Mutating a minibinder against a Halorubrum SCP domain

Target, the SCP domain-containing protein of Halorubrum sp. 48-1-W (possibly just one domain of it): MTASVGAVMNRRSALVVGATALAGCLAEADRGHQPREAEAEAHELINDARTEAGVAPVDVTDALTSAAREHSRDMLAREYYSHTTPEGDDASDRAGCSAGEILHRGEAGRMKNEGGDGVWYTYRPEELAGYVVEGWTLSSRHREILEAPRWQGVGVGVAIGDDDRFFATAVFC

Starting binder, 73 residues: MSELEELIFDFEKLVKQFAEFYDNIVNDPENPDPNDIDVESIIRLIELYAERFKKLKRKMKKALKEEKKKKKK

This is the structural model for those sequences.
């Protein structure tokens, strides 16, 4: 039955369009990207990892969230991948504290059937957050920062471009 | 979309995810020395994805057998 394949693609497209229409006064929903929801999911997953490691969970703060978002947006806009901006500002400068910071770059979706009339597949926020946090816990250097017992707060910032490249930043203090 | 087509898409997602994790290990801004490669993290990445690829391979073989049975009918 030809409707089953079309229905799956249409349902995903309709859900993205429907969510875009409901949040449609907000610019980021055209492809169905939900970076704010991915940030919240990442916070939950960070605390799952910390709890599993035997350390206290961290609370989200507005200051750390703003610092993380600022950095992710800047890396996206100016096309660099570093803890330090081109001007030399680091995570502690952005956060206003002696901060730890971890970064991830990637793509927030992919074209299915790339040789022709491809269908776009957009990662759901829990899926995107899951990939990002898995990458951080897989890497020894990132895991050491993420699971350090000294942190009390966290902020996560996700910035996604029109070409679906994205940067994610977690800032701890 | 057939089961095989869905499994191929799943494979393509795993390949992309693997490459992304590798990129974030070897181009890690935390490591200022490009000659100090975090081989331990790469080994963990390989071990994780070896299991994921093996599981997907088994699913693909099963689905291929089912497709062959349908064509003989």
């Amino acid at each position: 039955m030809t409707a089953s394949v079309g229905a799956v693609m249409n349902r995903r497209s309709a859900l993205v369009v429907g969510a875009t229409a409901l949040a449609g006064c907000l610019a980021e929903a055209d492809r169905g990207h939900q970076p704010r929801e991915a940030e919240a999911e990442a916070h939950e997953l960070i605390n799952d990892a910390r709890t599993e490691a035997g350390v206290a969970p961290v609370d989200v703060t507005d200051a750390l969230t703003s610092a993380a978002r600022e950095h992710s947006r800047d890396m996206l806009a100016r096309e660099y991948y570093s803890h330090t901006t081109p001007e030399g500002d680091d995570a502690s400068d952005r956060a206003g504290c002696s901060a730890g910071e971890i970064l991830h770059r990637g793509e927030a979706g992919r074209m299915k059937n790339e040789g022709g009339d491809g269908v776009w597949y957009t990662y759901r926020p829990e899926e995107l957050a899951g990939y990002v946090v898995e990458g951080w816990t897989l890497s020894s250097r990132h895991r050491e920062i993420l699971e350090a017992p000294r942190w009390q707060g966290v902020g996560v910032g996700v910035a996604i471009g029109d070409d679906d490249r994205f940067f994610a930043t977690a800032v701890f203090c | 979309m057939s089961e095989l087509e869905e499994l191929i898409f799943d494979f393509e997602k795993l390949v992309k995810q693997f490459a992304e994790f590798y990129d974030n290990i070897v181009n890690d801004p935390e490591n200022p020395d490009p000659n100090d490669i975090d081989v331990e993290s790469i080994i963990r990445l390989i071990e994780l994805y070896a299991e994921r690829f093996k599981k997907l391979k088994r699913k693909m073989k099963k689905a291929l057998k089912e497709e062959k049975k349908k064509k003989k009918k």

The binder lays two helices and their connecting loop across the target. Helix 1 runs past target Tyr121, Arg110 and the strand from Leu103 to Glu107. The loop meets target Tyr81, His83, Arg141 and His142, and helix 2 faces Glu134, Leu138 and Ser140. All structures and effects on binding here come from computation, and none from experiment.

Each mutant is built on the incumbent, the best design so far, and compared with it. Mutations are always in the binder.

The first mutant is Met1 to Tyr, and its predicted binding is on par with that of the starting design. Met1, at the amino terminus, rests against target Lys112, while the tyrosine finds no stable partner. This terminal contact seems to be worth little.

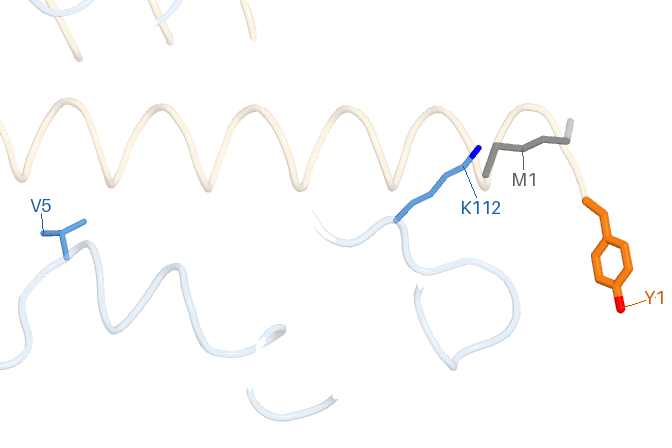
Met1 to Tyr near target Val5 and Lys112, with the old side chain gray, the new one orange and target residues blue. In every panel, a dashed line is a polar contact in that particular model; the text goes by what most predictions agree on, which may be fewer bonds.

With Tyr49 to His in helix 2, the binder matches the incumbent in the model. The tyrosine only grazes target Glu134, and the smaller ring makes no lasting contact, so there is probably little to lose.

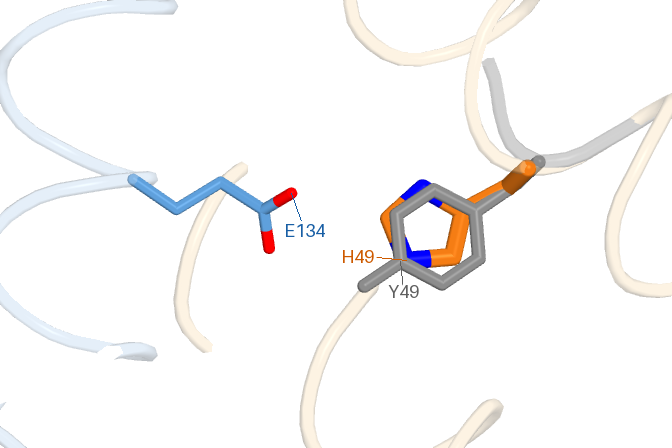
Tyr49 to His beside target Glu134.

All told, the Glu20 to His mutant is expected to bind no differently. In helix 1, Glu20 lies against target Gly106 and hydrogen bonds to the backbone of Glu107. Histidine touches both but lacks that bond, and binder Lys16 also lets go of Glu107. The ring's contact with the strand may make up the difference.

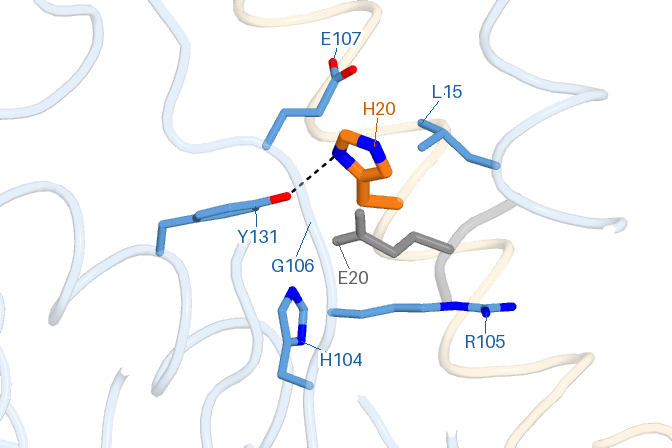
Glu20 to His with target Arg105, Gly106, Glu107 and Tyr131.

Next come Leu45 to Ala and Leu48 to Ser in helix 2, and computed binding stays level. Ala45 nearly loses the leucine's contact with target Leu138. Ser48 hydrogen bonds to target Glu134, where Leu48 simply leaned on it, and also meets Leu138. Binder Phe21 loses contact with target His104, Tyr131 and Glu134, so the tie may hide offsetting changes.

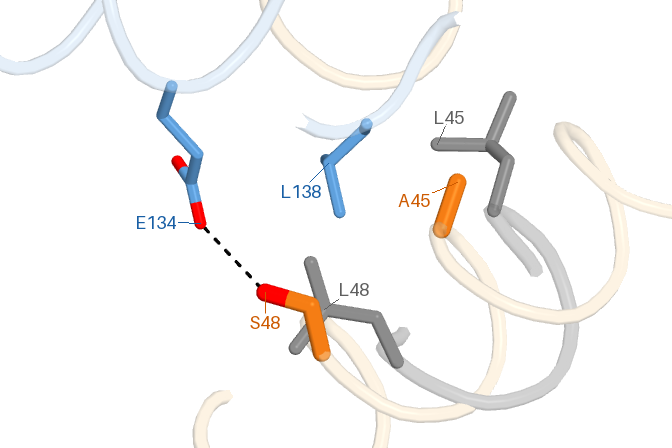
Leu48 to Ser and Leu45 to Ala facing target Glu134 and Leu138.

With Glu12 to Gln in helix 1, the binder is predicted to equal the incumbent. The neutral amide gives up a salt bridge to target Arg110 and makes nothing in its place. The bridge appears dispensable, as ion pairs exposed to water often are.

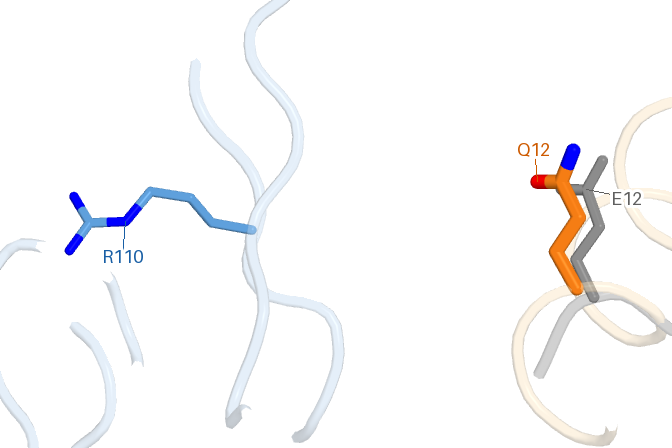
Glu12 to Gln near target Arg110.

Overall, the Arg44 to Lys mutant binds about the same in the model. In helix 2, Arg44 hydrogen bonds to the backbone of target Leu138 while sitting near the like-charged Arg143. Lysine drops the bond and keeps the charge, which suggests the bond adds little.

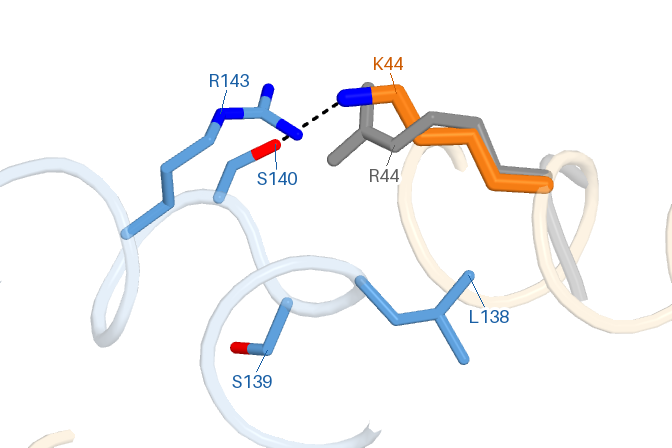
Arg44 to Lys with target Leu138, Ser140 and Arg143.

For Glu12 to Lys, predicted binding is comparable to the incumbent's. Reversing the charge breaks the bridge to target Arg110, and the lysine has no regular contact. Nearby, binder Lys13 trades target Tyr121 and Glu127 for the backbone of Thr122. Position 12 looks indifferent to charge.

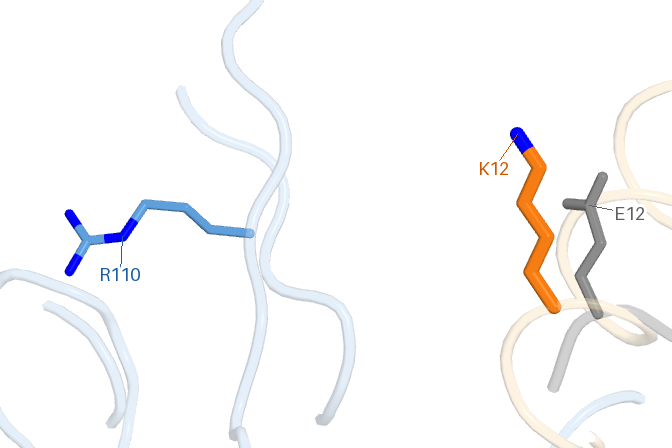
Glu12 to Lys near target Arg110.

With Asp38 to Asn in the loop, the modelled binder keeps pace with the incumbent. Aspartate only brushes target Ser139, Ser140 and Arg141, whereas asparagine hydrogen bonds to Ser140. A new surface bond may do little more than replace one to water.

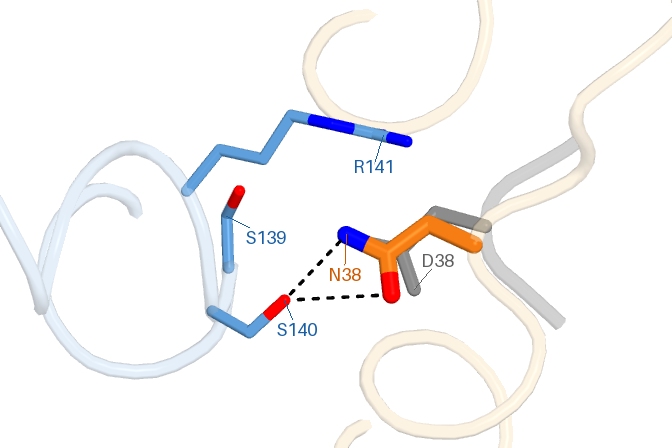
Asp38 to Asn beside target Ser139, Ser140 and Arg141.

Taken together, Glu12 to Tyr and Asn31 to Gln leave expected binding unchanged. Tyr12 replaces the salt bridge with a hydrogen bond to target Arg110 and lies against both Arg110 and Tyr121. In the loop, the longer Gln31 keeps only a trace of the asparagine's contact with target Arg141. The pair is tolerated, though the effects could be cancelling.

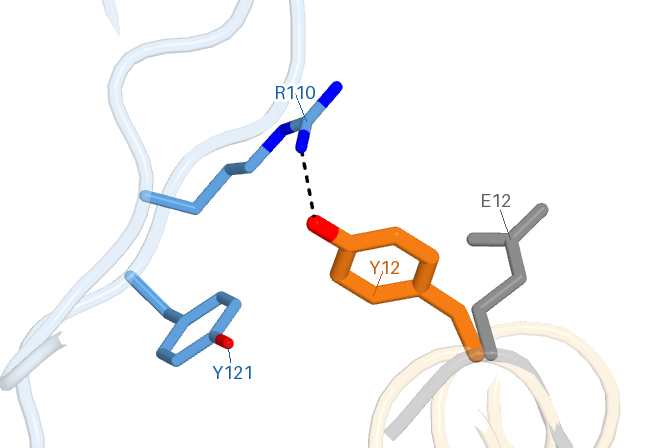
Glu12 to Tyr with target Arg110 and Tyr121.

The next mutant pairs Asn31 to Ser with Arg52 to Glu, and its predicted binding is weaker than the incumbent's. Ser31 hardly reaches target Arg141. In helix 2, Arg52 forms a salt bridge with target Glu134, which a second carboxylate cannot do. That loss is a plausible cause, but this mutant cannot separate the two mutations.

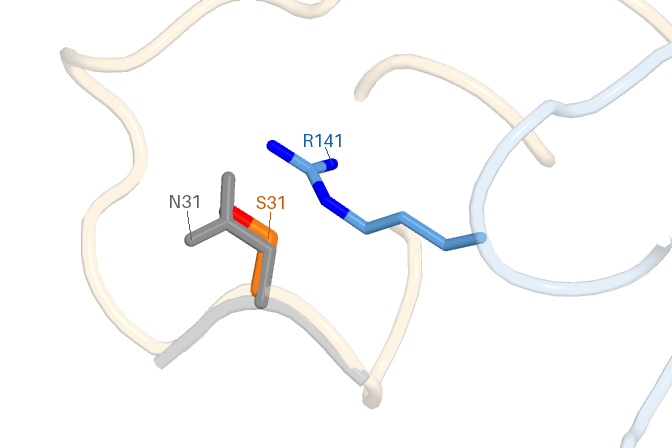
Asn31 to Ser near target Arg141.

With Leu48 to Val and Lys70 to Arg, both in helix 2, the binder outperforms the incumbent in the model. The shorter valine eases off target Glu134, touching it and Leu138 only lightly. Position 70 is clear of the target with either residue. The bridge from binder Glu12 and the backbone bond from Arg44 both disappear, so the contacts do not explain the gain, and neither mutation can be credited alone. Both carry forward in the new incumbent.

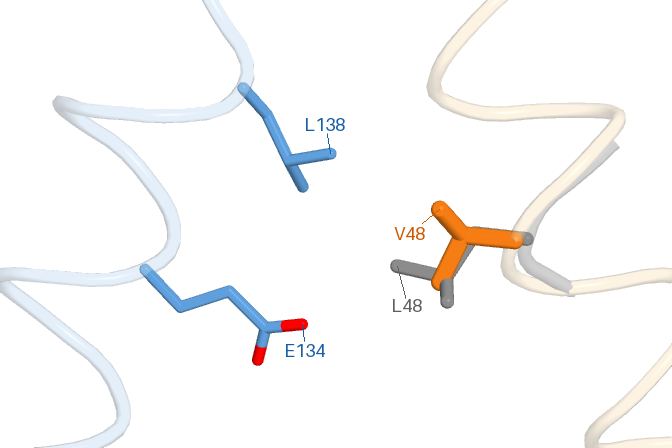
Leu48 to Val facing target Glu134 and Leu138.

All told, the Arg52 to Gln mutant is predicted to bind far more weakly. Glutamine is polar but shorter and uncharged, and the salt bridge to target Glu134 goes with nothing to replace it. No other contact changes, which points to this ion pair as a major support.

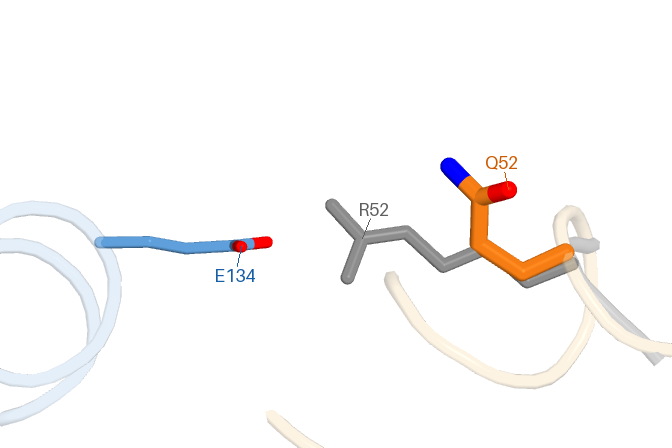
Arg52 to Gln opposite target Glu134.

For Arg52 to His, computed binding also falls below the incumbent's, though less steeply. Histidine is short and mostly neutral, and only skims target Glu134. Every replacement for Arg52 loses the bridge and fares worse, so this spot appears to need both reach and positive charge.

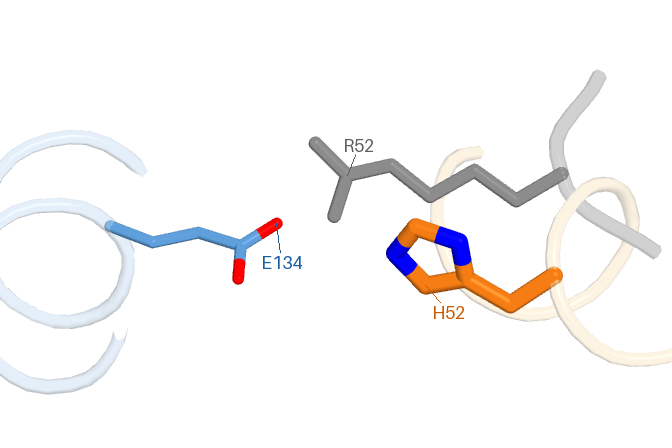
Arg52 to His opposite target Glu134.

With Asp38 to Ser and Arg44 to Gln, the binder underperforms the incumbent in the prediction. Ser38 gains a hydrogen bond to target Ser140. Gln44 meets target Leu138 and turns the like-charge encounter with Arg143 into a hydrogen bond, while binder Glu40 gains a salt bridge to Arg143. All of this looks favorable, so the contacts leave the decline unexplained.

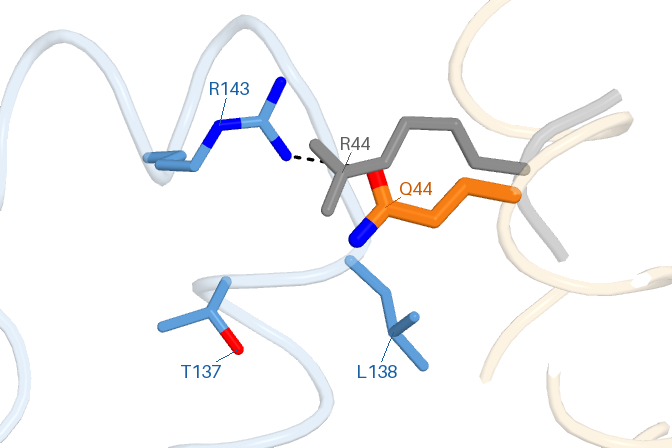
Arg44 to Gln with target Thr137, Leu138 and Arg143.

On balance, the Glu30 to Ser mutant is expected to bind more strongly. In the loop, Glu30 both presses against target His83 and hydrogen bonds to it. Serine keeps only the bond. Shedding bulk and charge may ease the fit or lower the cost of displacing water, though the contacts do not settle this. Ser30 joins the incumbent.

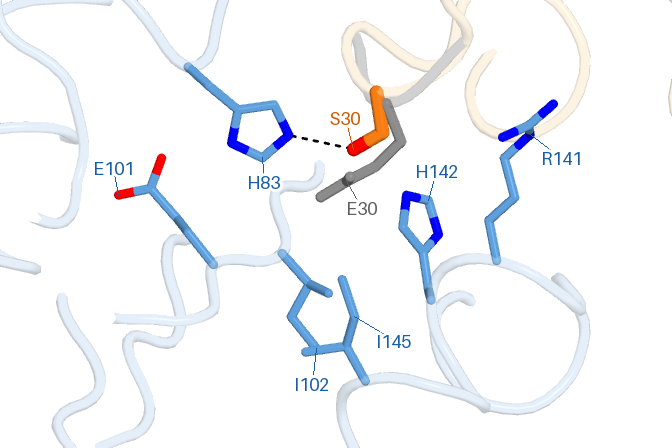
Glu30 to Ser with target His83, Glu101, Arg141 and His142.

Next are Glu20 to Gln and Asn31 to Asp, and modelled binding is weaker than the incumbent's. Gln20 keeps the glutamate's hydrogen bonds to target Tyr131 and the Glu107 backbone, without placing a like charge near Glu107. Binder Lys16 switches from that backbone to a salt bridge with Glu107. Asp31, despite its complementary charge, loses the asparagine's hydrogen bond and contact with target Arg141. That may be the cost, but neither mutation is tested alone.

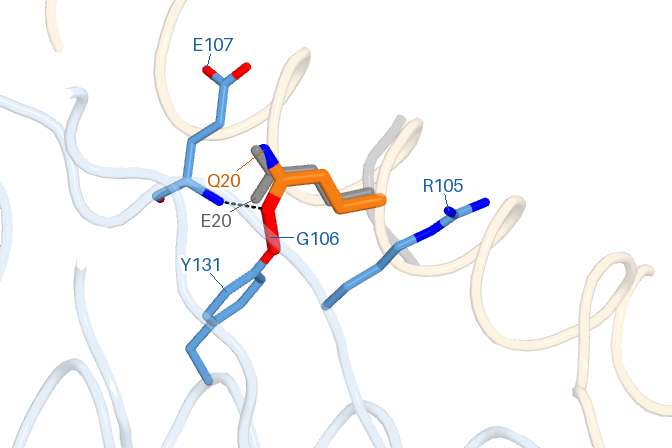
Glu20 to Gln with target Gly106, Glu107 and Tyr131.

With Lys72 to Gly, the binder ties with the incumbent in the calculation. Neither residue engages the target. Glycine tends to loosen a helix, but this close to the end of helix 2 that probably matters little.

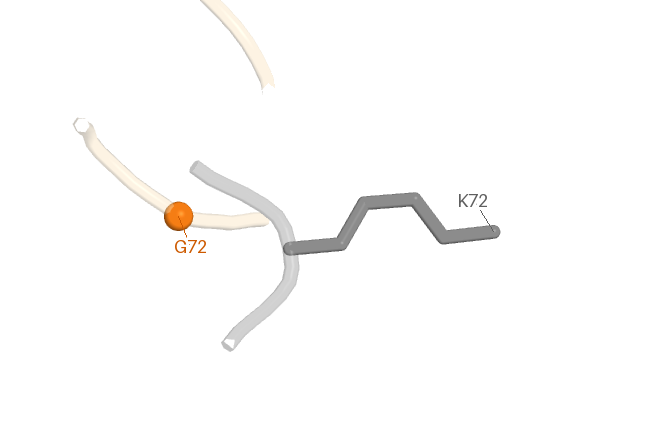
Lys72 to Gly, with no target residue close enough to draw.

All told, the Lys13 to Val mutant has stronger predicted binding. In helix 1, Lys13 lies along target Tyr121 and Tyr123 and forms a salt bridge with Glu127. Valine gives these up for a nonpolar contact with target Val119. Binder Asp10 now meets Val119 and hydrogen bonds to Tyr121, and Phe9 reaches Met111, while Lys16 and Gln17 lose their bonds to Tyr123. The compact side chain seems to let the helix and this target loop settle together differently. Val13 is kept.

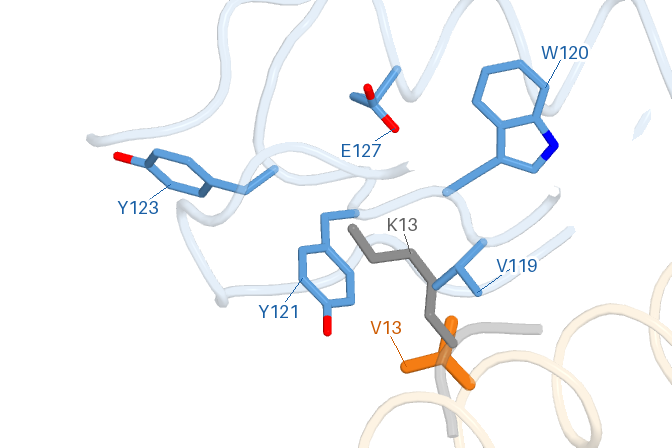
Lys13 to Val with target Val119, Tyr121, Tyr123 and Glu127.

The best design overall carries Lys13 to Val, Glu30 to Ser, Leu48 to Val and Lys70 to Arg. It is predicted to bind far better than the start, and its interface is modelled with confidence.

Final binder: MSELEELIFDFEVLVKQFAEFYDNIVNDPSNPDPNDIDVESIIRLIEVYAERFKKLKRKMKKALKEEKKRKKK

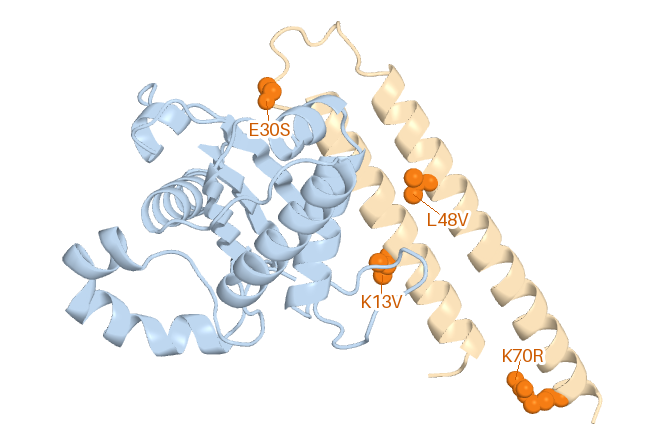
The final complex, with the target pale blue, the binder pale orange and side chains that differ from the start as orange spheres.

Most clearly, the predictions favor a long, positive side chain at binder position 52, paired with target Glu134. They also favor a compact nonpolar residue at 13, where valine joins binder Leu14 against target Val119. At 30 they prefer serine to glutamate, although its bond to His83 does not persist in the final model. Val48 and Arg70 are supported only as a pair.

The rest of the modelled interface suggests what else to preserve, though mostly without direct tests. Binder Phe21 supplies an aromatic ring among target His104, Tyr131, Glu134, Gly135 and Leu138, and Phe9 another against Met111 and Tyr121. Binder Lys16, Glu20 and Asn24 hydrogen bond to the backbone of the target strand, and Asp28 and Ser41 to His142 and Ser140. Binder Asp23, Asp36 and Lys59 offer opposite charges to target Arg105, Arg141 and Asp117.

Positions 1, 12, 49 and 72 tolerate the changes tried. The predictions argue against removing Arg52 and, less certainly because the mutations come in pairs, against Ser or Asp at 31, Gln at 20, and Ser38 with Gln44. Extra hydrogen bonds alone do not reliably improve predicted binding to this surface.